User: The target is a Veg family protein from Bacillota: MGKSNITDIRQHLEGHVGNKVQISANKGRKRIVLQEGVLESTYPCVFMVRVKEDRGSYEHQVTYMYSDVLTEDVVIEFV

The starting binder is a nanobody: QVQLVESGGGLVQAGGSLRLSCAASGSTSSIVRMGWYRQAPGKQRELVAVILSDGTTAYADSVEGRSTISSDNAKNTVYLQLSSLKPEDTAVYYCNANIPDPNNPFGKKNYWGQGTQVTVSS

In silico complex, binder last:
Amino acid sequence: MGKSNITDIRQHLEGHVGNKVQISANKGRKRIVLQEGVLESTYPCVFMVRVKEDRGSYEHQVTYMYSDVLTEDVVIEFV
Amino acid sequence: QVQLVESGGGLVQAGGSLRLSCAASGSTSSIVRMGWYRQAPGKQRELVAVILSDGTTAYADSVEGRSTISSDNAKNTVYLQLSSLKPEDTAVYYCNANIPDPNNPFGKKNYWGQGTQVTVSS
């Protein structure tokens, strides 16, 4: 099982608020990019990413759970 | 799409109470979670309380025992009852709703209201 806990994941992300991120899902043996955006905020159990679509003409915010990062269902990469 | 409108904020003396309301409209049947957040000047927004569609609730430690979140599904409205208010509860209170995205099994789309100001005087 993973080498981190929720607190470690949250603390790591807190240091990167404002940075560009790529969010991917592990789906069986495949890694599928879900979206790219900016890490906007962190809360105790969730973090929020701002996503631009349609060449930047549409923005929305998406909430993810740290627990999905801990289980490696979701992978966060800073770009 | 969902629109959220908060009401019920205002000026109140320390020790007093307020009830905040959040009316949802639009695609409200898709909402899986609603909640209240707050943001004081110069501080980060923080979670206050959440309510799930099954009625499950949770509260931040800072308001545990002094707040109650509830819903009226017939009116698509969520309430936050605040009591024993303190000056440090002064903030803009925001209603939040989460809607699942079928193409993103891990992310939920966020919708926010414009906020309602709560000011607690000493």
């Amino acid at each position: 099982m993973g080498k981190s806990n929720i607190t470690d994941i949250r603390q790591h992300l807190e240091g990167h608020v404002g940075n560009k991120v790529q969010i991917s899902a592990n789906k069986g043996r495949k890694r599928i990019v879900l979206q790219e955006g900016v890490l906007e905020s962190t809360y105790p159990c969730v973090f929020m990413v701002r996503v631009k679509e349609d060449r930047g003409s549409y923005e929305h915010q998406v909430t993810y759970m740290y627990s999905d990062v801990l289980t490696e269902d979701v992978v966060i990469e800073f770009v | 799409q969902v629109q959220l409108v908060e009401s019920g904020g205002g000026l109140v003396q320390a020790g007093g109470s307020l009830r905040l309301s959040c009316a949802a409209s639009g695609s409200t049947s898709s909402i899986v979670r609603m909640g209240w957040y707050r943001q004081a000047p110069g501080k980060q927004r923080e979670l206050v309380a959440v309510i799930l569609s099954d009625g499950t609730t949770a509260y931040a430690d800072s308001v545990e025992g002094r707040s109650t979140i509830s819903s009226d599904n017939a009116k698509n409205t969520v309430y936050l009852q605040l009591s024993s208010l303190k000056p440090e509860d002064t903030a803009v209170y925001y209603c939040n709703a989460n809607i699942p995205d079928p193409n993103n099994p891990f992310g939920k789309k966020n919708y926010w209201g414009q906020g309602t100001q709560v000011t607690v005087s000493s």

How does it sit?

Reply: Every structure and binding effect here is a computed prediction, not a measurement. Numbering is sequential along each chain, not by an antibody scheme.

The nanobody's CDR3 runs along the target strand spanning Gln61 to Tyr64, with Lys108 and Asn110 pairing backbone to backbone with it. Binder Phe106 rests among target Ala25, Tyr64, Asp68, Asp73 and Val74. From the framework, Tyr37 and Trp112 cover target Met48.

User: The starting design is our first reference. Take aspartate in place of Asn104, asparagine in place of Phe106 and phenylalanine in place of Lys109. Asn104 contacts target Leu34 and Tyr64, Phe106 fills that patch, and Lys109 grazes target His60 and Gln61. What happens to predicted affinity?

Reply: It falls sharply, and no reliable pose emerges. Losing the Phe106 ring may be costly, but the three mutations cannot be separated.

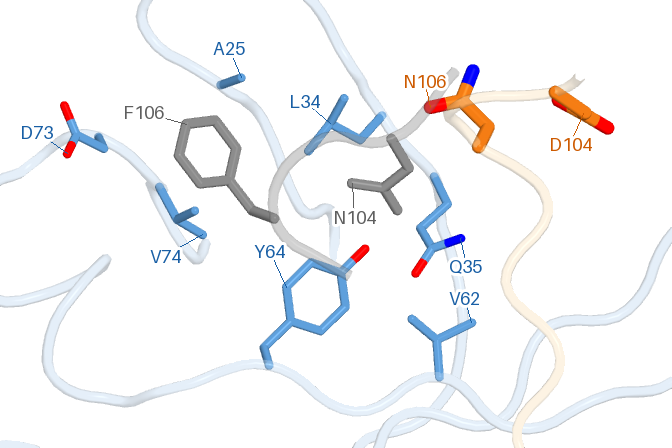
Asn106 and Asp104 overlaid on the reference pose near target Leu34, Tyr64 and Val74, with old side chains gray, new ones orange and target residues blue. Dashes in these pictures mark polar contacts in a single prediction; the discussion ignores those that don't recur across predictions.

User: Next is serine in place of Gly107, which brushes target Val62, Thr63 and Tyr64. How does it compare with the reference on predicted binding?

Reply: Far behind, with no dependable pose. The loop probably needs glycine's small size or backbone freedom to lie against the strand.

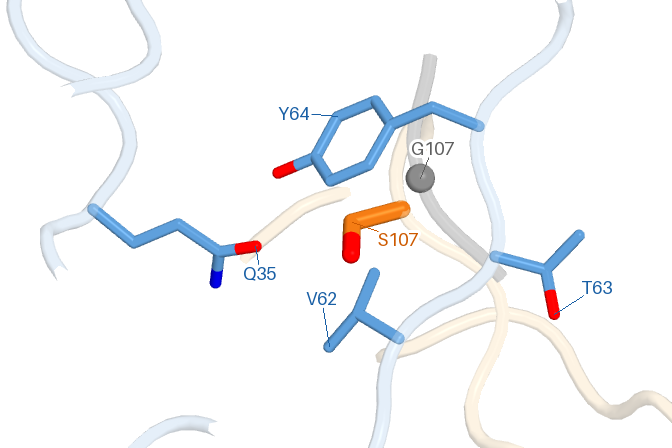
Serine at 107, overlaid on the reference pose beside target Val62, Thr63 and Tyr64.

User: Does predicted binding rise with leucine in place of Asn110? The asparagine lies against target Met48 and hydrogen-bonds to Gln61 and Thr63.

Reply: No, it drops steeply, and the pose becomes uncertain. Leucine is similar in size, but its side chain cannot hydrogen-bond, which suggests the amide matters.

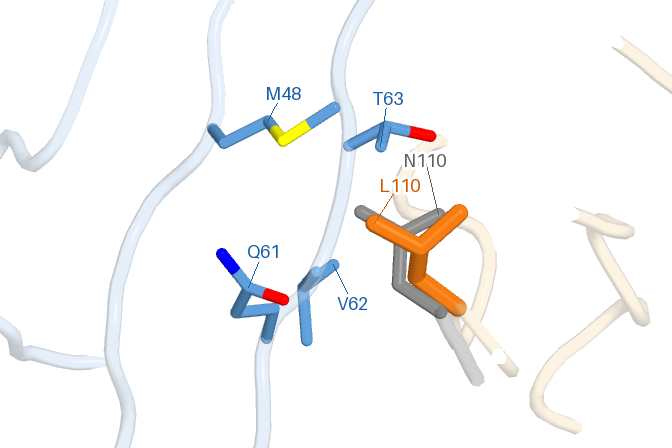
Leucine at 110 with target Met48, Gln61 and Thr63.

User: Describe the change in predicted affinity with serine in place of Asn98, which only skims target Thr63.

Reply: It falls. Serine makes no lasting target contact, and binder Asn110 loses its packing on target Met48 and a hydrogen bond to Gln61. Asn98 may help position that neighbor.

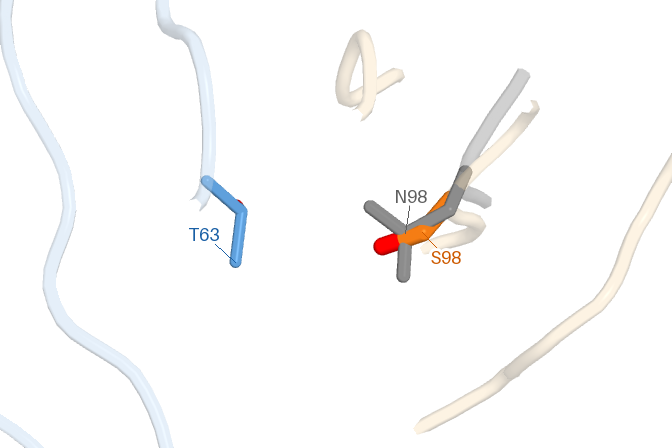
Serine at 98 near target Thr63.

User: How does tyrosine in place of that same Asn98 stack up?

Reply: Far behind the reference in predicted binding, without a trustworthy pose. The ring may crowd the space by target Thr63. With both a smaller and a larger residue losing, asparagine seems a close fit.

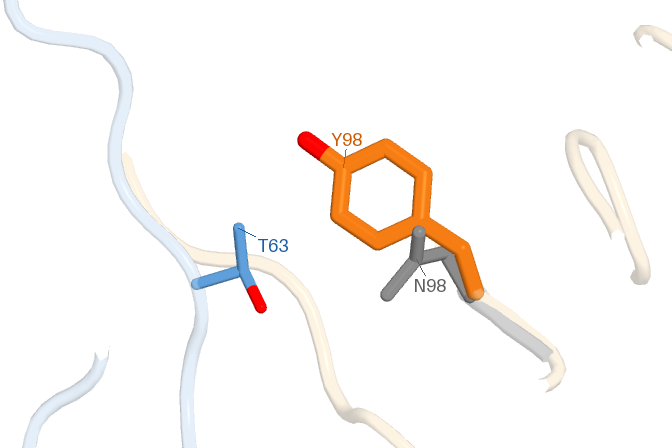
Tyrosine at 98, overlaid on the reference pose near target Thr63.

User: Consider tryptophan in place of Phe106, asparagine in place of Lys108 and arginine in place of Lys109. The old residues meet the target's Tyr64 patch, Thr63 backbone and His60, respectively. Does modelled binding rise?

Reply: No, it falls a long way, and the binder has no clear placement. Tryptophan might be too broad for the patch, though either other mutation could contribute.

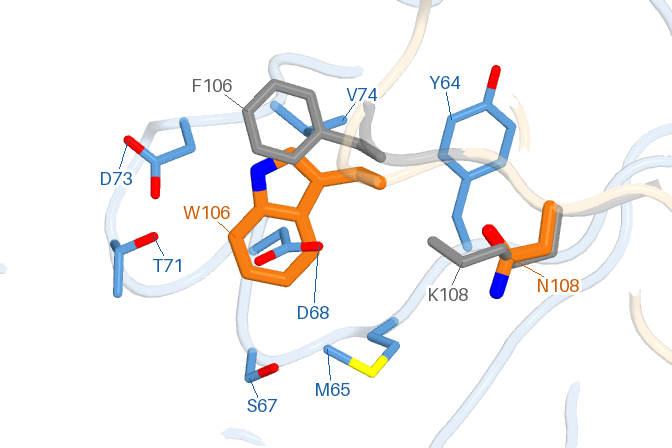
Trp106 and Asn108 overlaid on the reference pose near target Tyr64, Asp68 and Asp73.

User: Now histidine in place of Phe106, isoleucine in place of Gly107 and alanine in place of Lys108, the stretch lying over target Thr63 and Tyr64. How does predicted affinity respond?

Reply: It drops heavily, leaving no credible pose. Since even serine is poorly tolerated at 107, isoleucine could be enough to explain this.

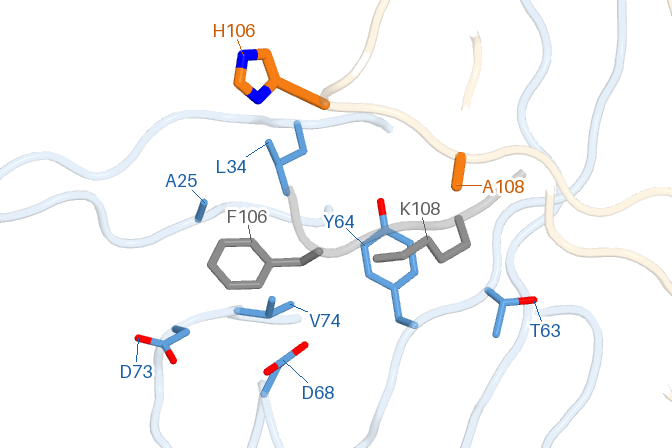
His106 and Ala108 overlaid on the reference pose near target Thr63, Tyr64 and Asp73.

User: Another mutant has phenylalanine in place of Asn103, tyrosine in place of Gly107 and valine in place of Lys109. These lightly touch target Leu34, the Val62 stretch and His60, respectively. Where does it stand?

Reply: Far behind in predicted binding, with its pose unresolved. Replacing the glycine is again my suspect, although it is not isolated here.

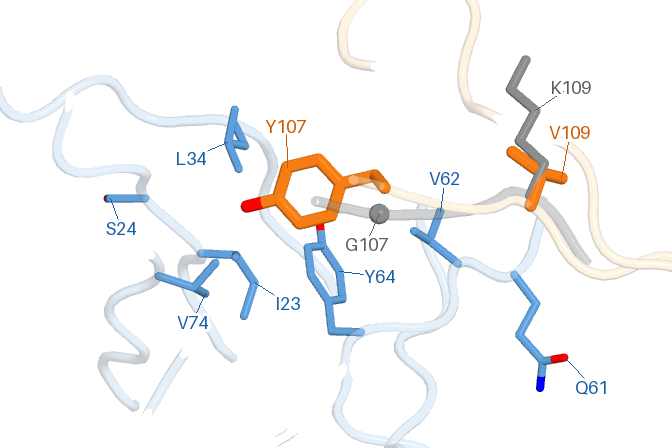
Tyr107 and Val109 overlaid on the reference pose near target Gln61, Val62 and Tyr64.

User: Is binding predicted to rise with leucine in place of Lys108 and alanine in place of Asn110, which pair with target Thr63 and Gln61?

Reply: No, it falls greatly, and no convincing pose remains. Both new residues can still make backbone bonds, so losing the Asn110 amide is the likelier cause.

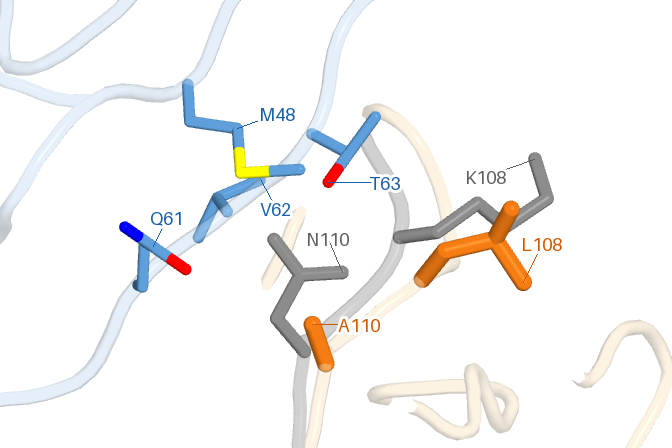
Ala110 and Leu108 overlaid on the reference pose near target Met48, Gln61 and Thr63.

User: What does tyrosine in place of Lys109 do to predicted affinity? The lysine just reaches target His60 and Gln61.

Reply: It rises, and this mutant becomes the reference. Tyr109 packs against target His60, probably offering that ring a better surface than a flexible lysine does.

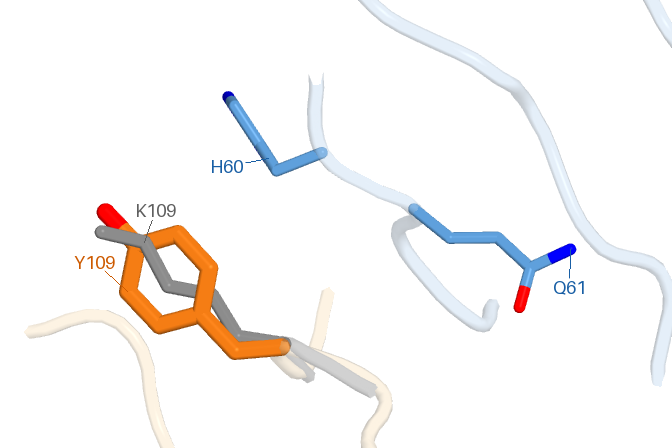
Tyrosine at 109 with target His60 and Gln61.

User: Onto that, add isoleucine in place of Arg33, arginine in place of Phe106 and leucine in place of Lys108. Arg33, in CDR1, grazes target Val46, Phe106 occupies the patch containing Asp68 and Asp73, and Lys108 pairs with Thr63. How does this compare?

Reply: Ahead in predicted binding, so all three carry forward. Arg106 forms salt bridges with target Asp68 and Asp73 while still touching Val74. Ile33 meets target Met65, and Leu108 keeps the backbone bond while packing on Thr63. Charge pairing and nonpolar contact plausibly outweigh what is lost: binder Tyr109's packing on His60 and Asn110's bonds to Gln61. No single mutation can take the credit.

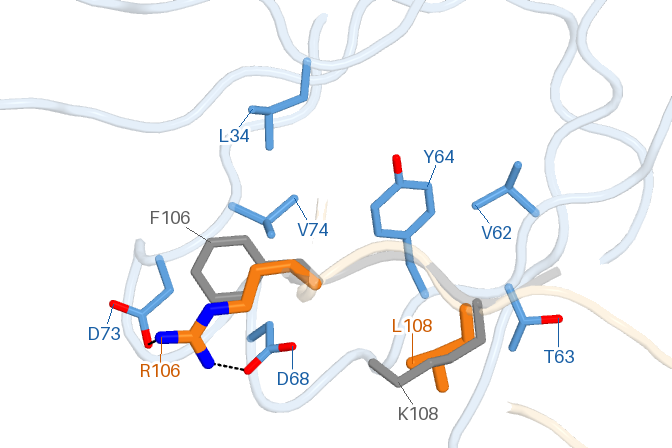
Arg106 and Leu108 with target Thr63, Asp68, Asp73 and Val74.

User: Try aspartate in place of each of Ile33, Arg106 and Asn110, which contact target Met65, the two aspartates and Thr63, respectively. Does predicted binding rise?

Reply: No, it plunges, with no settled pose. Asp106 would face like charges on the target, and the other two mutations may add to the cost.

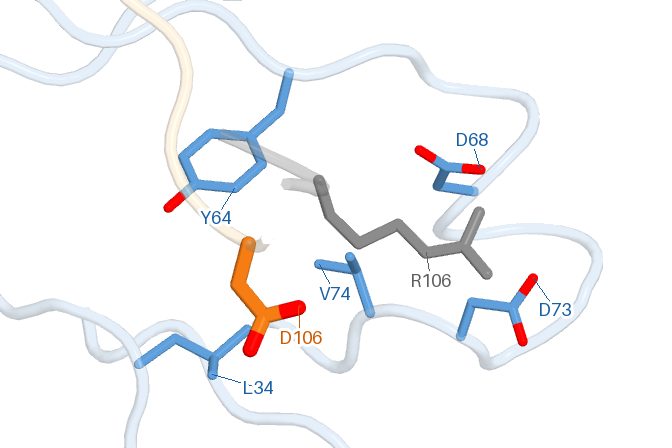
Aspartate at 106, overlaid on the reference pose near target Asp68, Asp73 and Val74.

User: And asparagine in place of Arg106, with tyrosine in place of Asn110? Those positions hold the salt bridges and a hydrogen bond to target Thr63. Describe the predicted change.

Reply: Affinity is predicted to fall steeply, and the pose is unreliable. Asparagine cannot form salt bridges and tyrosine replaces a small amide with a bulky ring, so either could be responsible.

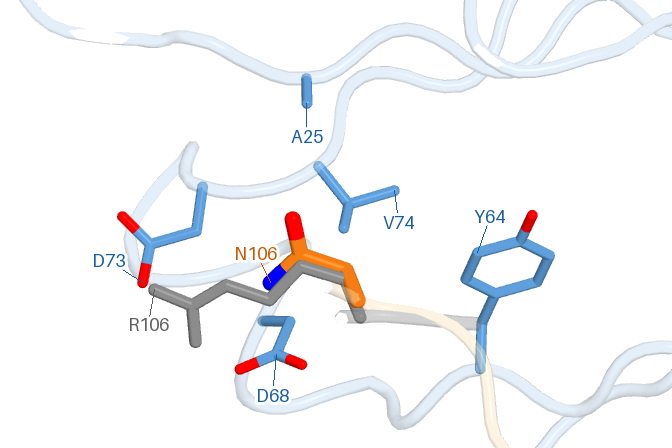
Asparagine at 106 near target Asp68, Asp73 and Val74.

User: Take tryptophan in place of Ala58, alanine in place of Asn98 and tyrosine in place of Leu108. Ala58, in CDR2, brushes target Pro44 and Cys45, while the other two now pack and hydrogen-bond at target Thr63. How does it stack up?

Reply: Far behind in predicted binding, despite added contacts. Trp58 covers target Pro44 and Cys45, and Tyr108 reaches Met65. However, Ala98 loses hold of Thr63, and binder Arg106 loses its salt bridge to Asp68. The loss of Asn98 fits the earlier results there, but the bulky newcomers may share the blame.

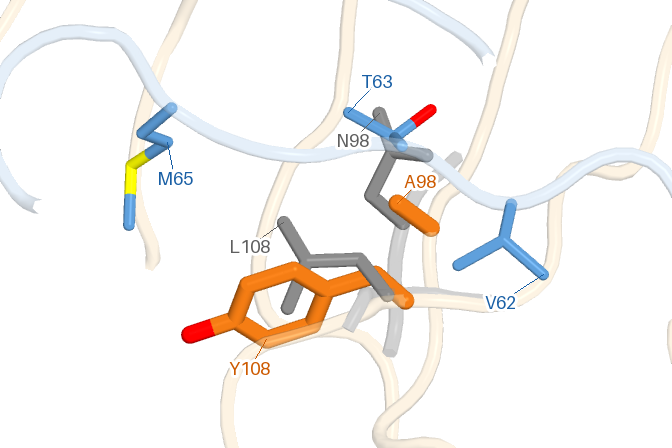
Tyr108 and Ala98 with target Val62, Thr63 and Met65.

User: Does modelled binding rise with phenylalanine in place of Leu52, a CDR2 residue with no stable target contact?

Reply: No, it stays about flat, and the reference is unchanged. Phe52 reaches target Met65 and binder Tyr109 returns to His60. These contacts do not explain the lack of gain.

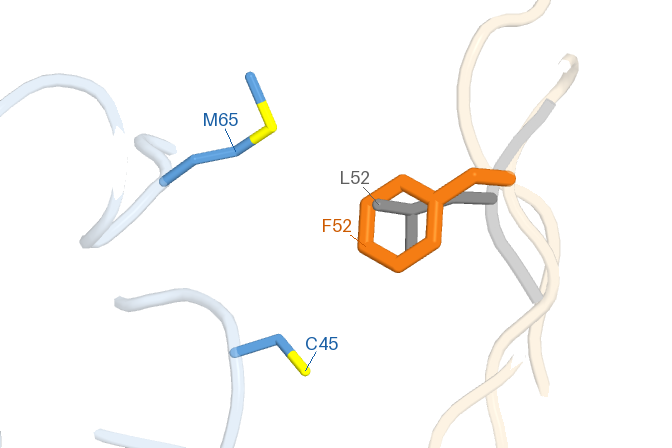
Phenylalanine at 52 with target Cys45 and Met65.

User: Next is valine in place of both Ala58 and Ile99. Ala58 skims target Pro44 and Cys45, and Ile99 has no regular target contact. What happens to predicted affinity?

Reply: It rises, making this the new reference. Val58 packs on target Cys45, while Val99 stays off the target. Elsewhere in CDR3, Asp101 hydrogen-bonds to target His60, Tyr109 packs on it again, and Asn104 trades Leu34 and Tyr64 for Val62. The gain could come from the new packing, a resettled loop or both.

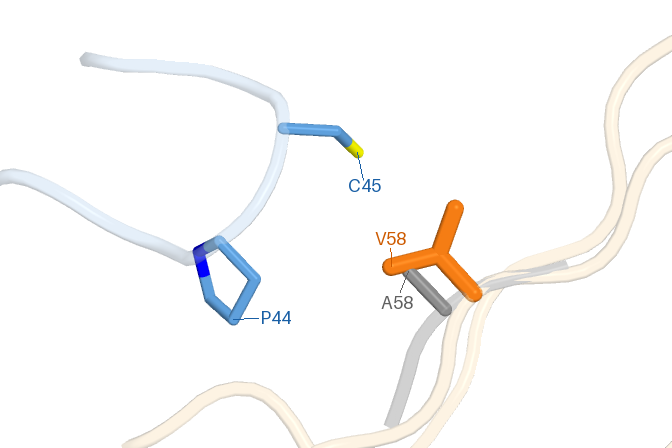
Valine at 58 with target Pro44 and Cys45.

User: Consider valine in place of Met34, phenylalanine in place of Leu52 and isoleucine in place of Asp101. Met34 stays off the target, Leu52 now grazes target Met65, and Asp101 bonds to His60 but lies near the like-charged Glu53. How does it compare?

Reply: Roughly level in predicted binding, so none is kept. Val34 makes no lasting contact, Phe52 meets target Met65, and Ile101 packs on Val62. Relieving charge repulsion may simply offset losing the hydrogen bond.

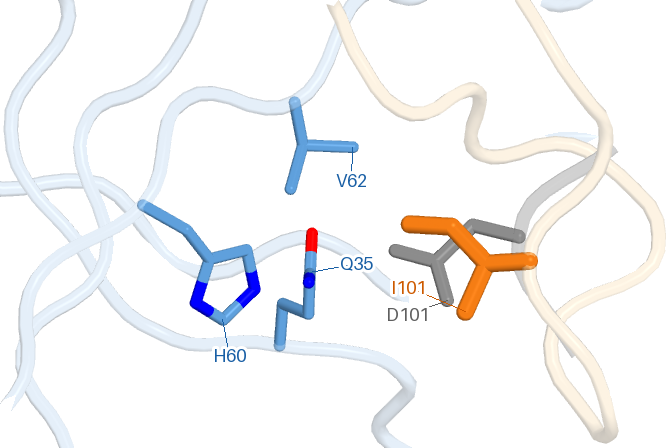
Isoleucine at 101 with target Gln35, His60 and Val62.

User: Does predicted binding rise with arginine in place of Asn103, now in slight contact with target Glu53?

Reply: No, it stays about flat, and the reference stands. Arg103 forms a salt bridge with target Glu53 and a hydrogen bond to Gln35 involving backbone. Perhaps the pair is too exposed to water to add much.

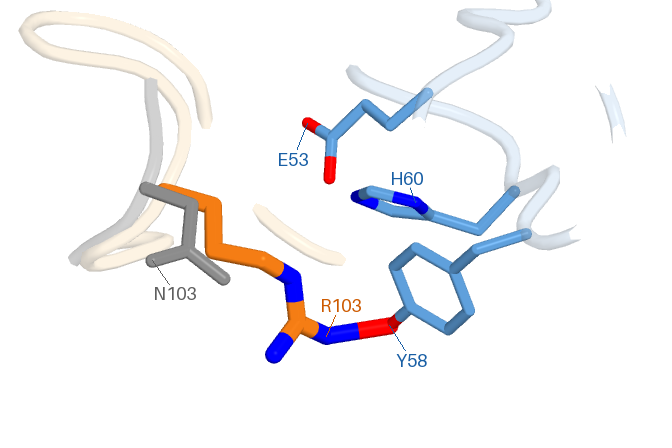
Arginine at 103 with target Glu53, Tyr58 and His60.

User: How does predicted affinity change with only valine in place of Met34, which has no persistent target contact?

Reply: It holds steady, and the mutation is not kept. Valine also stays off the target, probably leaving the interface much as it was.

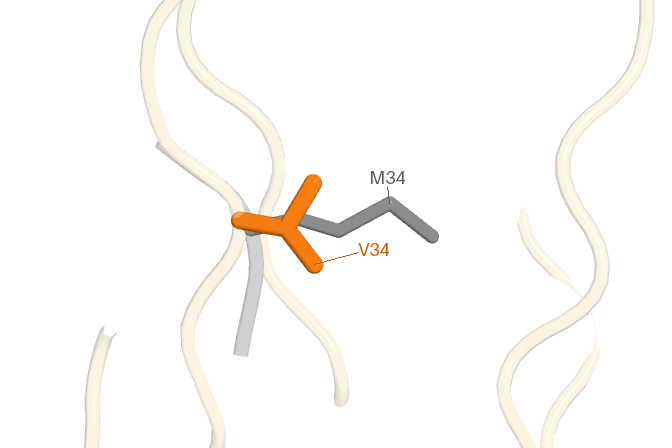
Valine at binder position 34, with no target residue close enough to draw.

User: Which design comes out best overall?

Reply: The one carrying Ile33, Val58, Val99, Arg106, Leu108 and Tyr109. It is predicted to bind far better than the start, and its interface is modelled with confidence.

Its sequence is: QVQLVESGGGLVQAGGSLRLSCAASGSTSSIVIMGWYRQAPGKQRELVAVILSDGTTVYADSVEGRSTISSDNAKNTVYLQLSSLKPEDTAVYYCNANVPDPNNPRGLYNYWGQGTQVTVSS

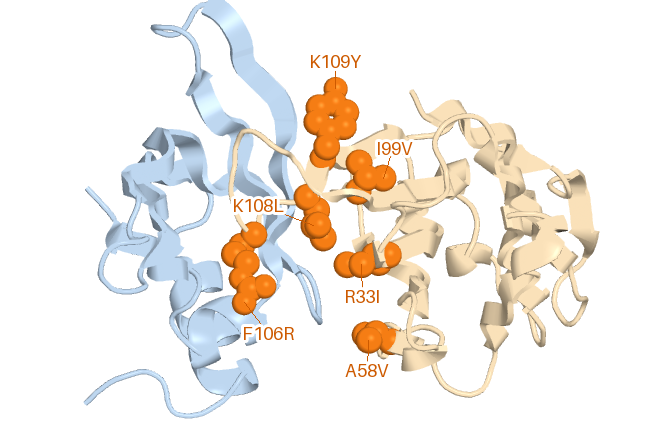
The whole final complex, with the target pale blue, the binder pale orange and side chains that differ from the start as orange spheres.

User: So what does this target want from a binder?

Reply: The predictions favor a CDR3 fitted closely along the target strand from His60 to Tyr64. Keep Gly107, and keep the small amides Asn98 and Asn110, which hydrogen-bond to target Thr63. Leu108 pairs with and packs on that same threonine, while an aromatic ring at 109 suits target His60. At 106, arginine suits the partly acidic patch, ending with a salt bridge to target Asp73 and contact with Val74, though it is never tested alone.

Around the loop, the predictions favor modest nonpolar side chains, Ile33 on target Met65 and Val58 on Cys45, each introduced alongside other mutations. Framework Tyr37, Leu47 and Trp112, never varied, cover target Tyr43 and Met48.

They argue against replacing binder residues 98, 107 or 110 and, less directly, against short polar or acidic residues at 106. Extra contacts from positions 52, 101 and 103 bring no clear predicted gain.